Designing a minibinder against a Treponema HMA2 domain-containing protein

The target is an HMA2 domain-containing protein from Treponema: MVVSSFFPGRIRLRSLLLQDADICAALKTALEQQPAVHKVEYSTHTGSILIEYEIDKLPIKKLHALKDELAELKLLCDAYSEKQKPVVLKKIRSFAAQLSAACE

The starting minibinder, which is the first working design, is: SLDAKKELEKVMEKFVSKKSKIYNDPGLSQEEKDEEAEKLNKEFVADTQKVRKKYGLTNDDLYDILYSIADDNPEKYGYFYPYVFLVYVQQQ

This is the structural model for those sequences.
């Protein structure tokens, strides 16, 4: 997964994994649960996801604490196969639960 | 490692300056801005990796230094935090 573009309050990611509609929908659901995120759009044709967010609402220390969890998710995505899709979906949902804080 | 931080700060400042030029260019469509930003992102990754290798740093060291630069000057680099750790994740 690579950062395709980045502007204040706007980031676009690209990955071959984002050509799968189920993965995109899970990511959109997970990201839209976050208070800072106000728009998530994806394109399975290009394998991209666009995230718009409020800079002032970003919990910087929480994002720093999550860097290892995002690294783990990336490693799962790099080892991706069709057999791993349920594992990837489960990890996305688990990550969303951790971000919500209410699920611990 | 103080020298590495100064070099990385110059790389970050160059990246922010180039990004601002793209963002403010009235002659570019949003799609064109996204294309130019993609090239700039690749340049940034390459430049930070050159400094990492020059000073014998791990990717964790690189992340910690970039995070520290942003934390020292959040008004200038605060919007950059998500990018710093996504780029770190990308390099794993």
């Amino acid at each position: 997964m690579v950062v395709s573009s980045f502007f204040p309050g706007r980031i676009r990611l690209r990955s071959l994994l984002l050509q799968d509609a189920d993965i995109c929908a899970a990511l959109k659901t997970a990201l839209e649960q976050q208070p800072a995120v106000h728009k998530v759009e994806y394109s399975t044709h290009t394998g991209s996801i666009l995230i718009e967010y409020e800079i002032d609402k970003l919990p910087i220390k929480k994002l720093h604490a999550l860097k290892d969890e995002l690294a783990e998710l990336k490693l799962l995505c790099d080892a991706y196969s069709e057999k791993q899709k349920p594992v990837v979906l489960k990890k996305i949902r688990s990550f969303a639960a951790q971000l919500s804080a209410a699920c611990e | 490692s103080l020298d590495a931080k100064k070099e990385l700060e110059k790389v970050m400042e160059k990246f922010v300056s180039k990004k601002s030029k793209i963002y403010n260019d009235p002659g570019l469509s949003q799609e064109e801005k996204d294309e130019e930003a993609e090239k700039l992102n690749k340049e940034f990754v390459a430049d930070t990796q050159k400094v990492r290798k020059k000073y014998g740093l791990t990717n964790d060291d690189l992340y910690d230094i970039l995070y520290s630069i942003a934390d020292d000057n959040p008004e200038k680099y605060g919007y950059f935090y998500p990018y710093v750790f996504l780029v770190y994740v990308q390099q794993q």

All binding outcomes here are computed from predicted structures, and nothing is measured.

Is the p.Tyr88Gln mutant of the binder predicted to bind more tightly than the working design? No, binding is essentially unchanged. The change replaces an aromatic ring in the binder's fourth helix with a flexible amide. Neither version can be placed reliably on the target, so there are no contacts to compare, and the starting sequence stays.

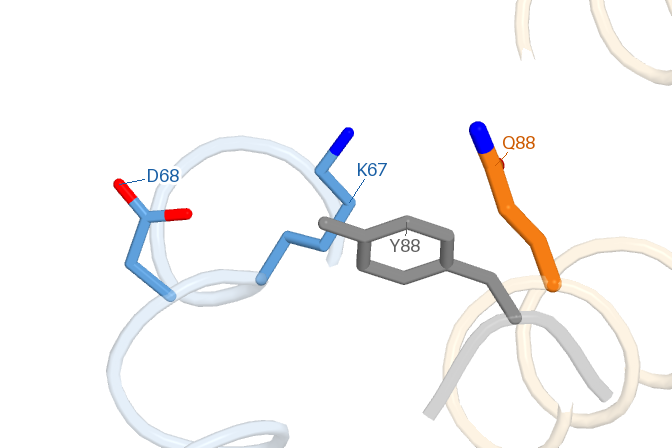
The p.Tyr88Gln change, with the old side chain in gray, the new one in orange, and target Lys67 and Asp68 in blue. The close-ups each come from a single predicted structure, whose polar contacts are dashed; the text follows the consensus of the predictions, so the two can differ.

Does p.Asp34Tyr weaken or strengthen the binder's predicted grip on the target? It weakens it. A short, negatively charged side chain in the second helix becomes a bulky, neutral one. Either the lost charge or the added bulk could matter, but with the binding arrangement uncertain both before and after, contacts cannot explain the result. The binder keeps Asp34.

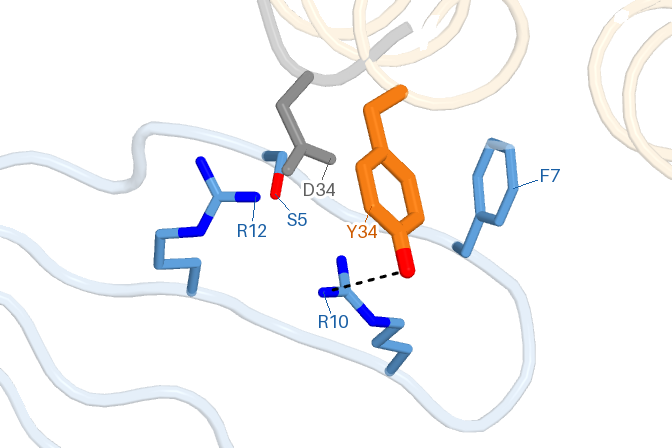
The p.Asp34Tyr change, shown with target Ser5, Phe7, Arg10 and Arg12.

Tighter or looser predicted binding after p.Phe80Leu? Much tighter. With phenylalanine at this fourth-helix position, the binder has no well-defined place on the target. With leucine it has one, and binder Leu80 rests against target Phe6, an aromatic residue in a strand.

Both side chains are hydrophobic, so the difference probably lies in shape. The smaller, branched leucine may fit beside the target's ring where a rigid ring of the binder's own would crowd it or its neighbors. This mutant becomes the working design.

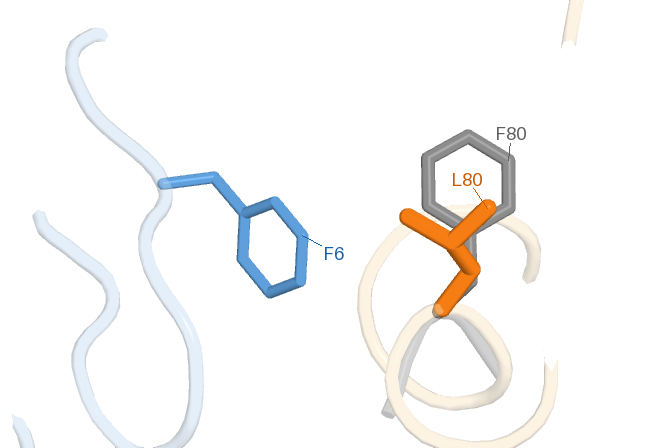
The p.Phe80Leu change beside target Phe6.

Gain, loss or no change in predicted binding from p.Phe85Glu? A large loss. Binder Phe85, in the fourth helix, lies against Leu63, Lys67 and Leu70 along a target helix. Glutamate still touches target Leu63 and makes a hydrogen bond to the backbone of target His64, but gives up the rest. A likely cost is placing a charged group on a surface made of leucines and the hydrocarbon stem of a lysine.

The interface also shifts elsewhere. Binder Tyr79 and Leu86 pick up contacts, while binder Phe15, Gln30 and Asn41 lose theirs with target Phe6, Arg10 and Ser4, respectively. The change is dropped.

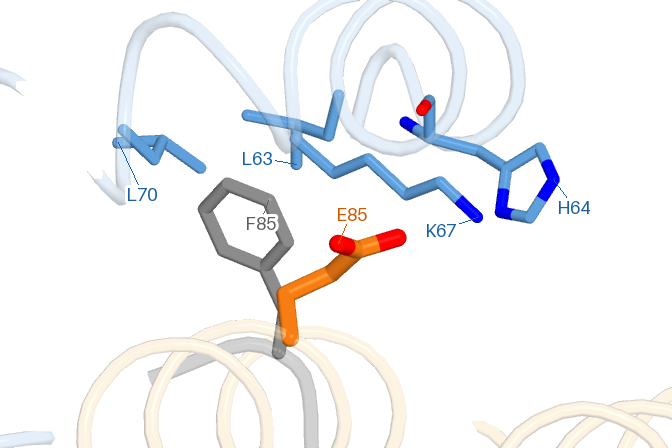
The p.Phe85Glu change, with target Leu63, His64, Lys67 and Leu70.

Is the p.Gln92Asn mutant expected to bind more tightly than the working design? No, its predicted binding is far weaker. Gln92, in the loop at the binder's very end, sits against target Ala71. Asparagine keeps the amide but is one carbon shorter, and with it the placement of the whole binder becomes uncertain. Reach may matter, though such a small contact hardly explains so large an effect. The binder retains Gln92.

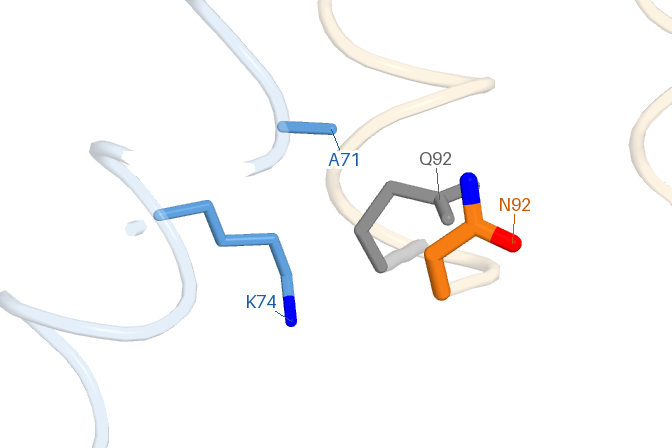
The p.Gln92Asn change, with target Ala71 and Lys74.

Does p.Tyr88Phe weaken or strengthen the modelled grip? It weakens it. The change removes only a hydroxyl group, and either ring lies against target Lys67. Binder Leu86 even gains a contact with target Val3, so the contacts do not account for the decline. One possibility is that, once the binder is seated, a ring with a polar tip better suits the neighborhood of a charged lysine. Tyr88 stays in the working design.

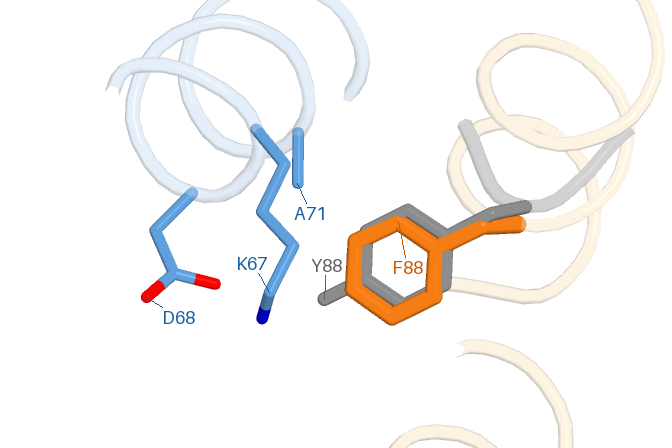
The p.Tyr88Phe change, with target Lys67, Asp68 and Ala71.

Is binding predicted to be tighter or looser after p.Gln92Phe? Much looser. The ring keeps the glutamine's contact with target Ala71 and extends to target Leu75. Back along the fourth helix, binder Phe85 trades target Leu70 for His64, binder Leu86 meets target Val3, and binder Val89 leaves target Met1.

The bulky end residue may win its extra packing by unseating the helix behind it. With both a shorter amide and a larger hydrophobe faring badly, glutamine's combination of length and polarity appears to suit this spot, and it is kept.

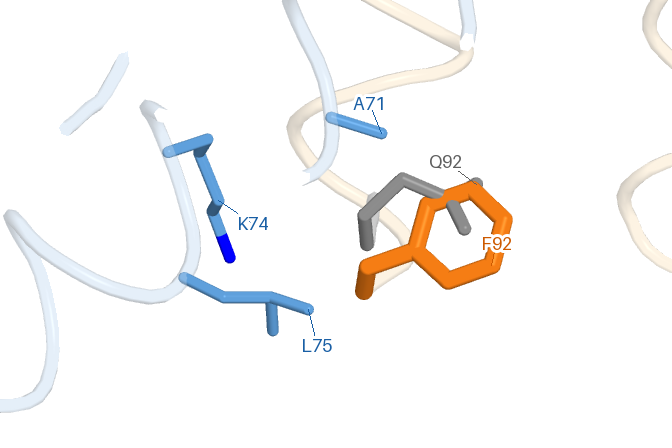
The p.Gln92Phe change, with target Ala71, Lys74 and Leu75.

Does p.Lys19Gln bring a gain, a loss or no change in computed affinity? A gain. In the binder's first helix, lysine and glutamine alike form a hydrogen bond to the backbone of target Phe6 and lie against target Phe6 and Phe7. Elsewhere, a hydrogen bond between the backbones of binder Glu38 and target Ser4 disappears, so the contacts offer no clear reason for the improvement.

Perhaps a neutral amide is easier than a charged amine to take out of water and tuck against aromatic rings. Gln19 joins Leu80 in the working design.

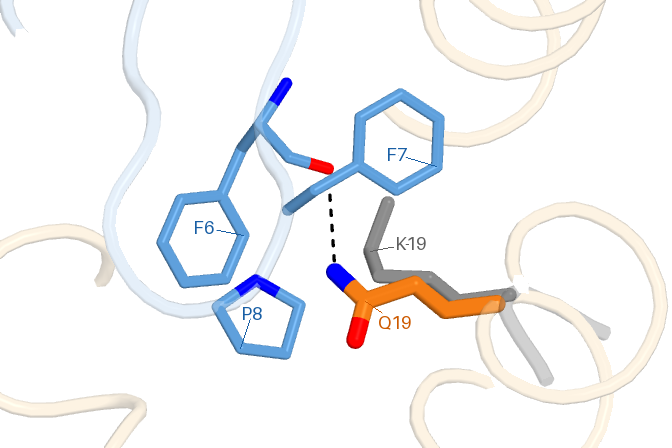
The p.Lys19Gln change, with target Phe6, Phe7 and Pro8.

Does the p.Tyr83Glu mutant bind more tightly in the prediction? No, it does about as well as the working design. Binder Tyr83, in the fourth helix, touches target Val3 and Phe6, whereas glutamate reaches only the latter. Binder Gln19 also stops packing against target Phe6, and binder Asp34 lets go of target Ser5. These losses carry no evident cost, which suggests that a ring is dispensable here. With nothing gained, the change is set aside.

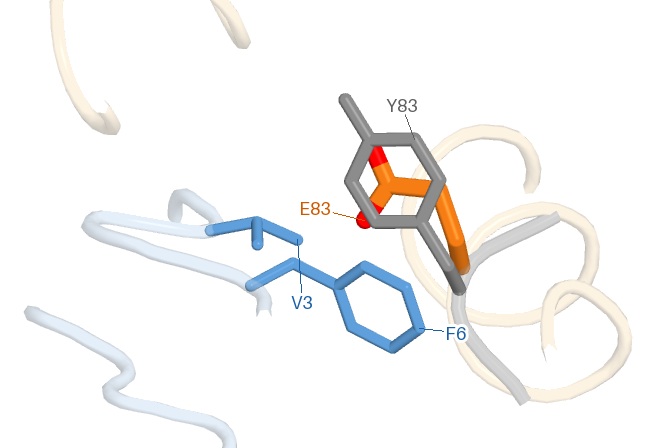
The p.Tyr83Glu change, with target Val3 and Phe6.

Is p.Glu38Gly expected to weaken or strengthen the binder's hold? Neither, the predicted hold is essentially unchanged. Binder Glu38, in the second helix, only grazes target Ser4, and glycine does the same. Binder Ala37 loses its contact with target Ser5, and binder Asn41 its hydrogen bond to the backbone of target Ser4. The glutamate seems to contribute little in this design, since even glycine, which tends to loosen helices, is tolerated. The working design stays as it is.

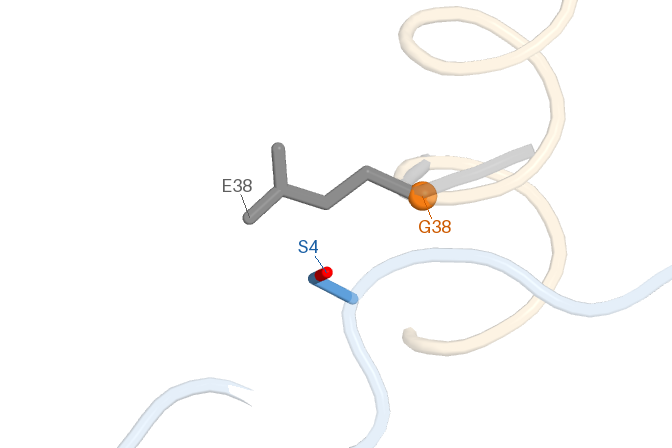
The p.Glu38Gly change beside target Ser4.

Tighter or looser modelled binding after p.Tyr79Phe? Neither, really. With or without its hydroxyl, this fourth-helix ring nestles against target Phe6, Pro8 and Ile55, although in the mutant binder Gln19 loses its packing against target Phe6. The ring's partners are all nonpolar, so the ring itself probably does the work. Compare binder position 88, beside a target lysine, where the same swap lowers predicted affinity. The binder keeps Tyr79.

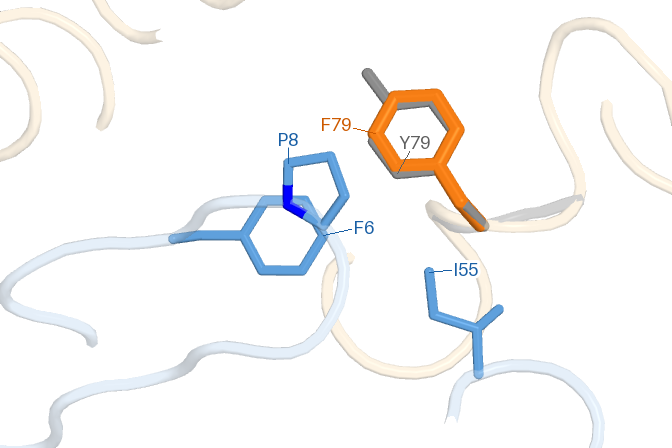
The p.Tyr79Phe change, with target Phe6, Pro8 and Ile55.

A predicted gain, loss or no change from p.Gln90Leu? No change. Binder Gln90, late in the fourth helix, touches target Met1 and Val2, forms a hydrogen bond to the backbone of target Val3, and bonds through its own backbone to target Lys74. Leucine gives up those bonds and instead leans on target Met1, Leu70 and Lys74.

Elsewhere, target Lys67 gains a salt bridge with binder Asp64 and exchanges binder Tyr88 for Val89, and binder Pro82 meets target Ile11. Binder Ala37 and Asn41 lose their contacts with target Ser5 and Ser4. The gains and losses plausibly cancel, and the change is not carried forward.

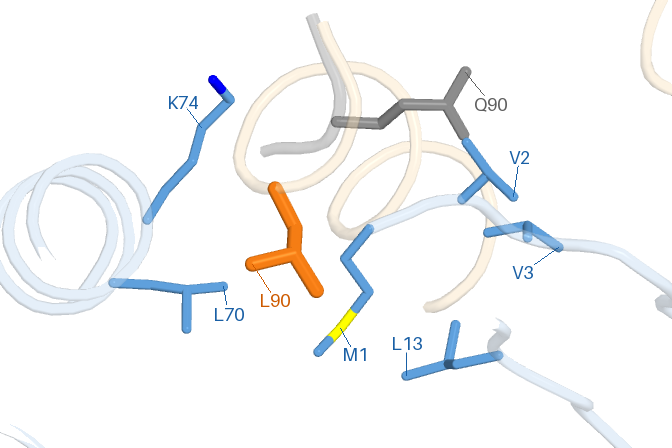
The p.Gln90Leu change, with target Met1, Val2, Val3, Leu13, Leu70 and Lys74.

Is the p.Asn41Ser mutant computed to bind more tightly than the working design? No, binding stays much the same. From the second helix, binder Asn41 makes a hydrogen bond to the backbone of target Ser4, while the shorter serine merely brushes target Val3. The lost bond may be worth little because water can take its place. Asn41 remains in the working design.

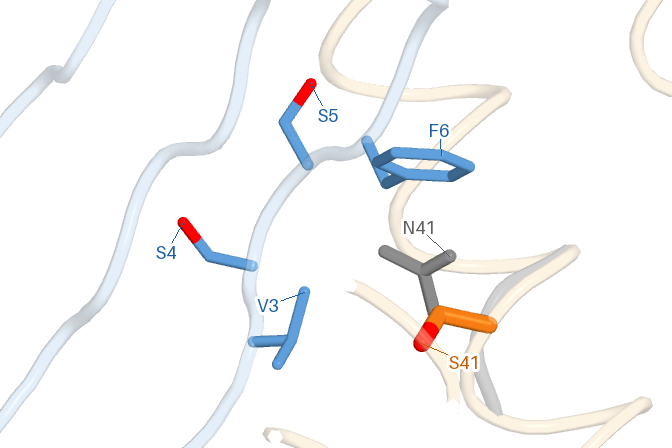
The p.Asn41Ser change, with target Val3, Ser4, Ser5 and Phe6.

Does p.Phe85Leu weaken or strengthen the predicted grip? It strengthens it. Leucine covers the same target residues as phenylalanine, namely Leu63, Lys67 and Leu70, and binder Tyr88, one helical turn away, gains a hydrogen bond to target Lys67.

Unlike glutamate at this position, leucine keeps the patch hydrophobic. Being smaller than phenylalanine, it may also leave room for the target lysine and the binder tyrosine to meet. Leu85 enters the working design alongside Gln19 and Leu80.

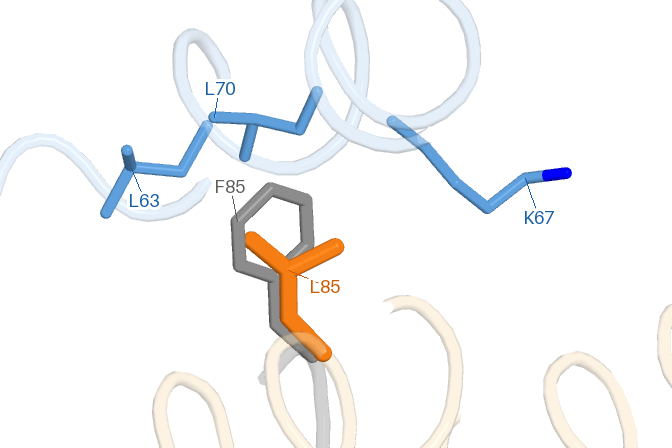
The p.Phe85Leu change, with target Leu63, Lys67 and Leu70.

Should tighter or looser binding be expected after p.Tyr63Ala? Far looser. Binder Tyr63, in the third helix, forms a hydrogen bond to target His64 and presses against both that residue and target Lys67. Alanine makes no lasting contact with the target.

The hydrogen bonds from binder Tyr88 to target Lys67 and from binder Gln90 to target Lys74 also vanish, as does the contact of binder Gln30 with target Arg10. The tyrosine, with a broad ring for packing and a hydroxyl for bonding, probably helps seat the whole binder. It is retained.

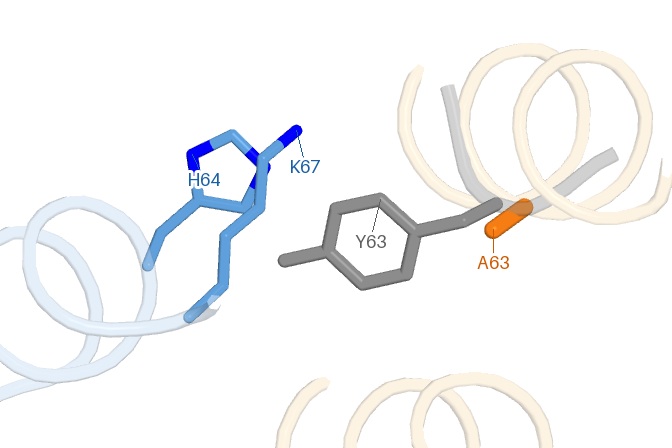
The p.Tyr63Ala change, with target His64 and Lys67.

Gain, loss or no change in modelled affinity from p.Phe15Arg? A large loss. Binder Phe15, in the first helix, lies against target Phe6, which arginine scarcely contacts. Binder Leu80 and Tyr79 gather around that same target ring, and a positive charge is probably a poor fit for this hydrophobic cluster.

Binder Gln30 and Ala37 also lose their packing against target Arg10 and Ser5, and binder Tyr63 its hydrogen bond to target His64. New contacts from binder Asp64, Tyr67 and Tyr79 evidently do not compensate, and the change is rejected.

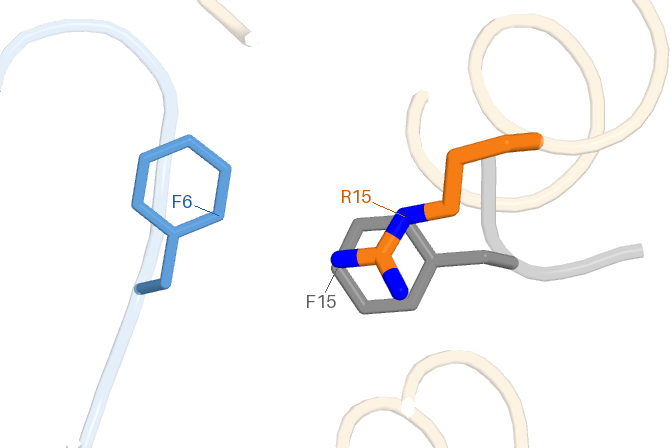
The p.Phe15Arg change beside target Phe6.

Is the p.Asp34Pro mutant predicted to bind more tightly than the working design? No, binding is weaker. Binder Asp34 touches target Ser5, forms a hydrogen bond with it, and makes a salt bridge with target Arg12. Proline only skims target Ser4 and Ser5, while binder Tyr23 and Gln30 slip off target Pro8 and Arg10.

Proline may distort the second helix, but tyrosine also fares worse at this position in the starting design, so loss of the small acidic side chain is an explanation that fits both. The aspartate stays.

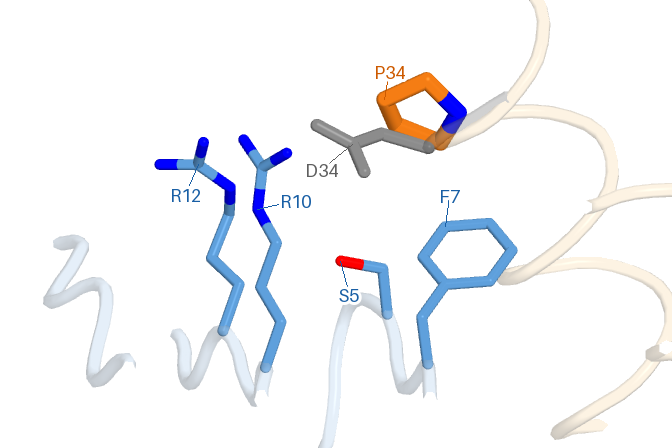
The p.Asp34Pro change, with target Ser5, Phe7, Arg10 and Arg12.

The best design overall carries p.Lys19Gln + p.Phe80Leu + p.Phe85Leu. Its interface is modelled with confidence, and it is predicted to bind far better than the starting design.

Its sequence is: SLDAKKELEKVMEKFVSKQSKIYNDPGLSQEEKDEEAEKLNKEFVADTQKVRKKYGLTNDDLYDILYSIADDNPEKYGYLYPYVLLVYVQQQ

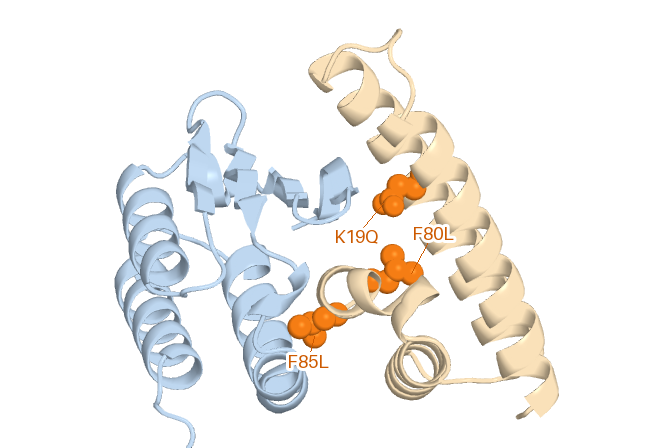
The whole final complex, with the target in pale blue, the binder in pale orange, and the side chains that differ from the start as orange spheres.

So what does this target want from a binder? Around target Phe6 and Phe7, the predictions favor a well-fitted, uncharged surface, with phenylalanine at binder position 15, leucine at 80 and a glutamine at 19 that can bond to the target backbone. Nearby, they favor aspartate at binder position 34, facing target Ser5 and Arg12.

Along the target helix bearing Leu63, His64, Lys67, Leu70 and Ala71, they favor leucine at binder position 85, tyrosines at 63 and 88 that both pack and form hydrogen bonds, and glutamine at 92. Binder positions 38, 41, 79, 83 and 90 each tolerate the one substitution tried, although Glu38 does form a salt bridge with target Arg14 in the final model.

The predictions argue against arginine at binder position 15 or glutamate at 85, phenylalanine at 80, 85 or 88, trimming 63 to alanine, tyrosine or proline at 34, and a shorter amide or a bulky ring at 92. They favor hydrophobic side chains sized to fit, flanked by polar groups that can reach a partner on the target.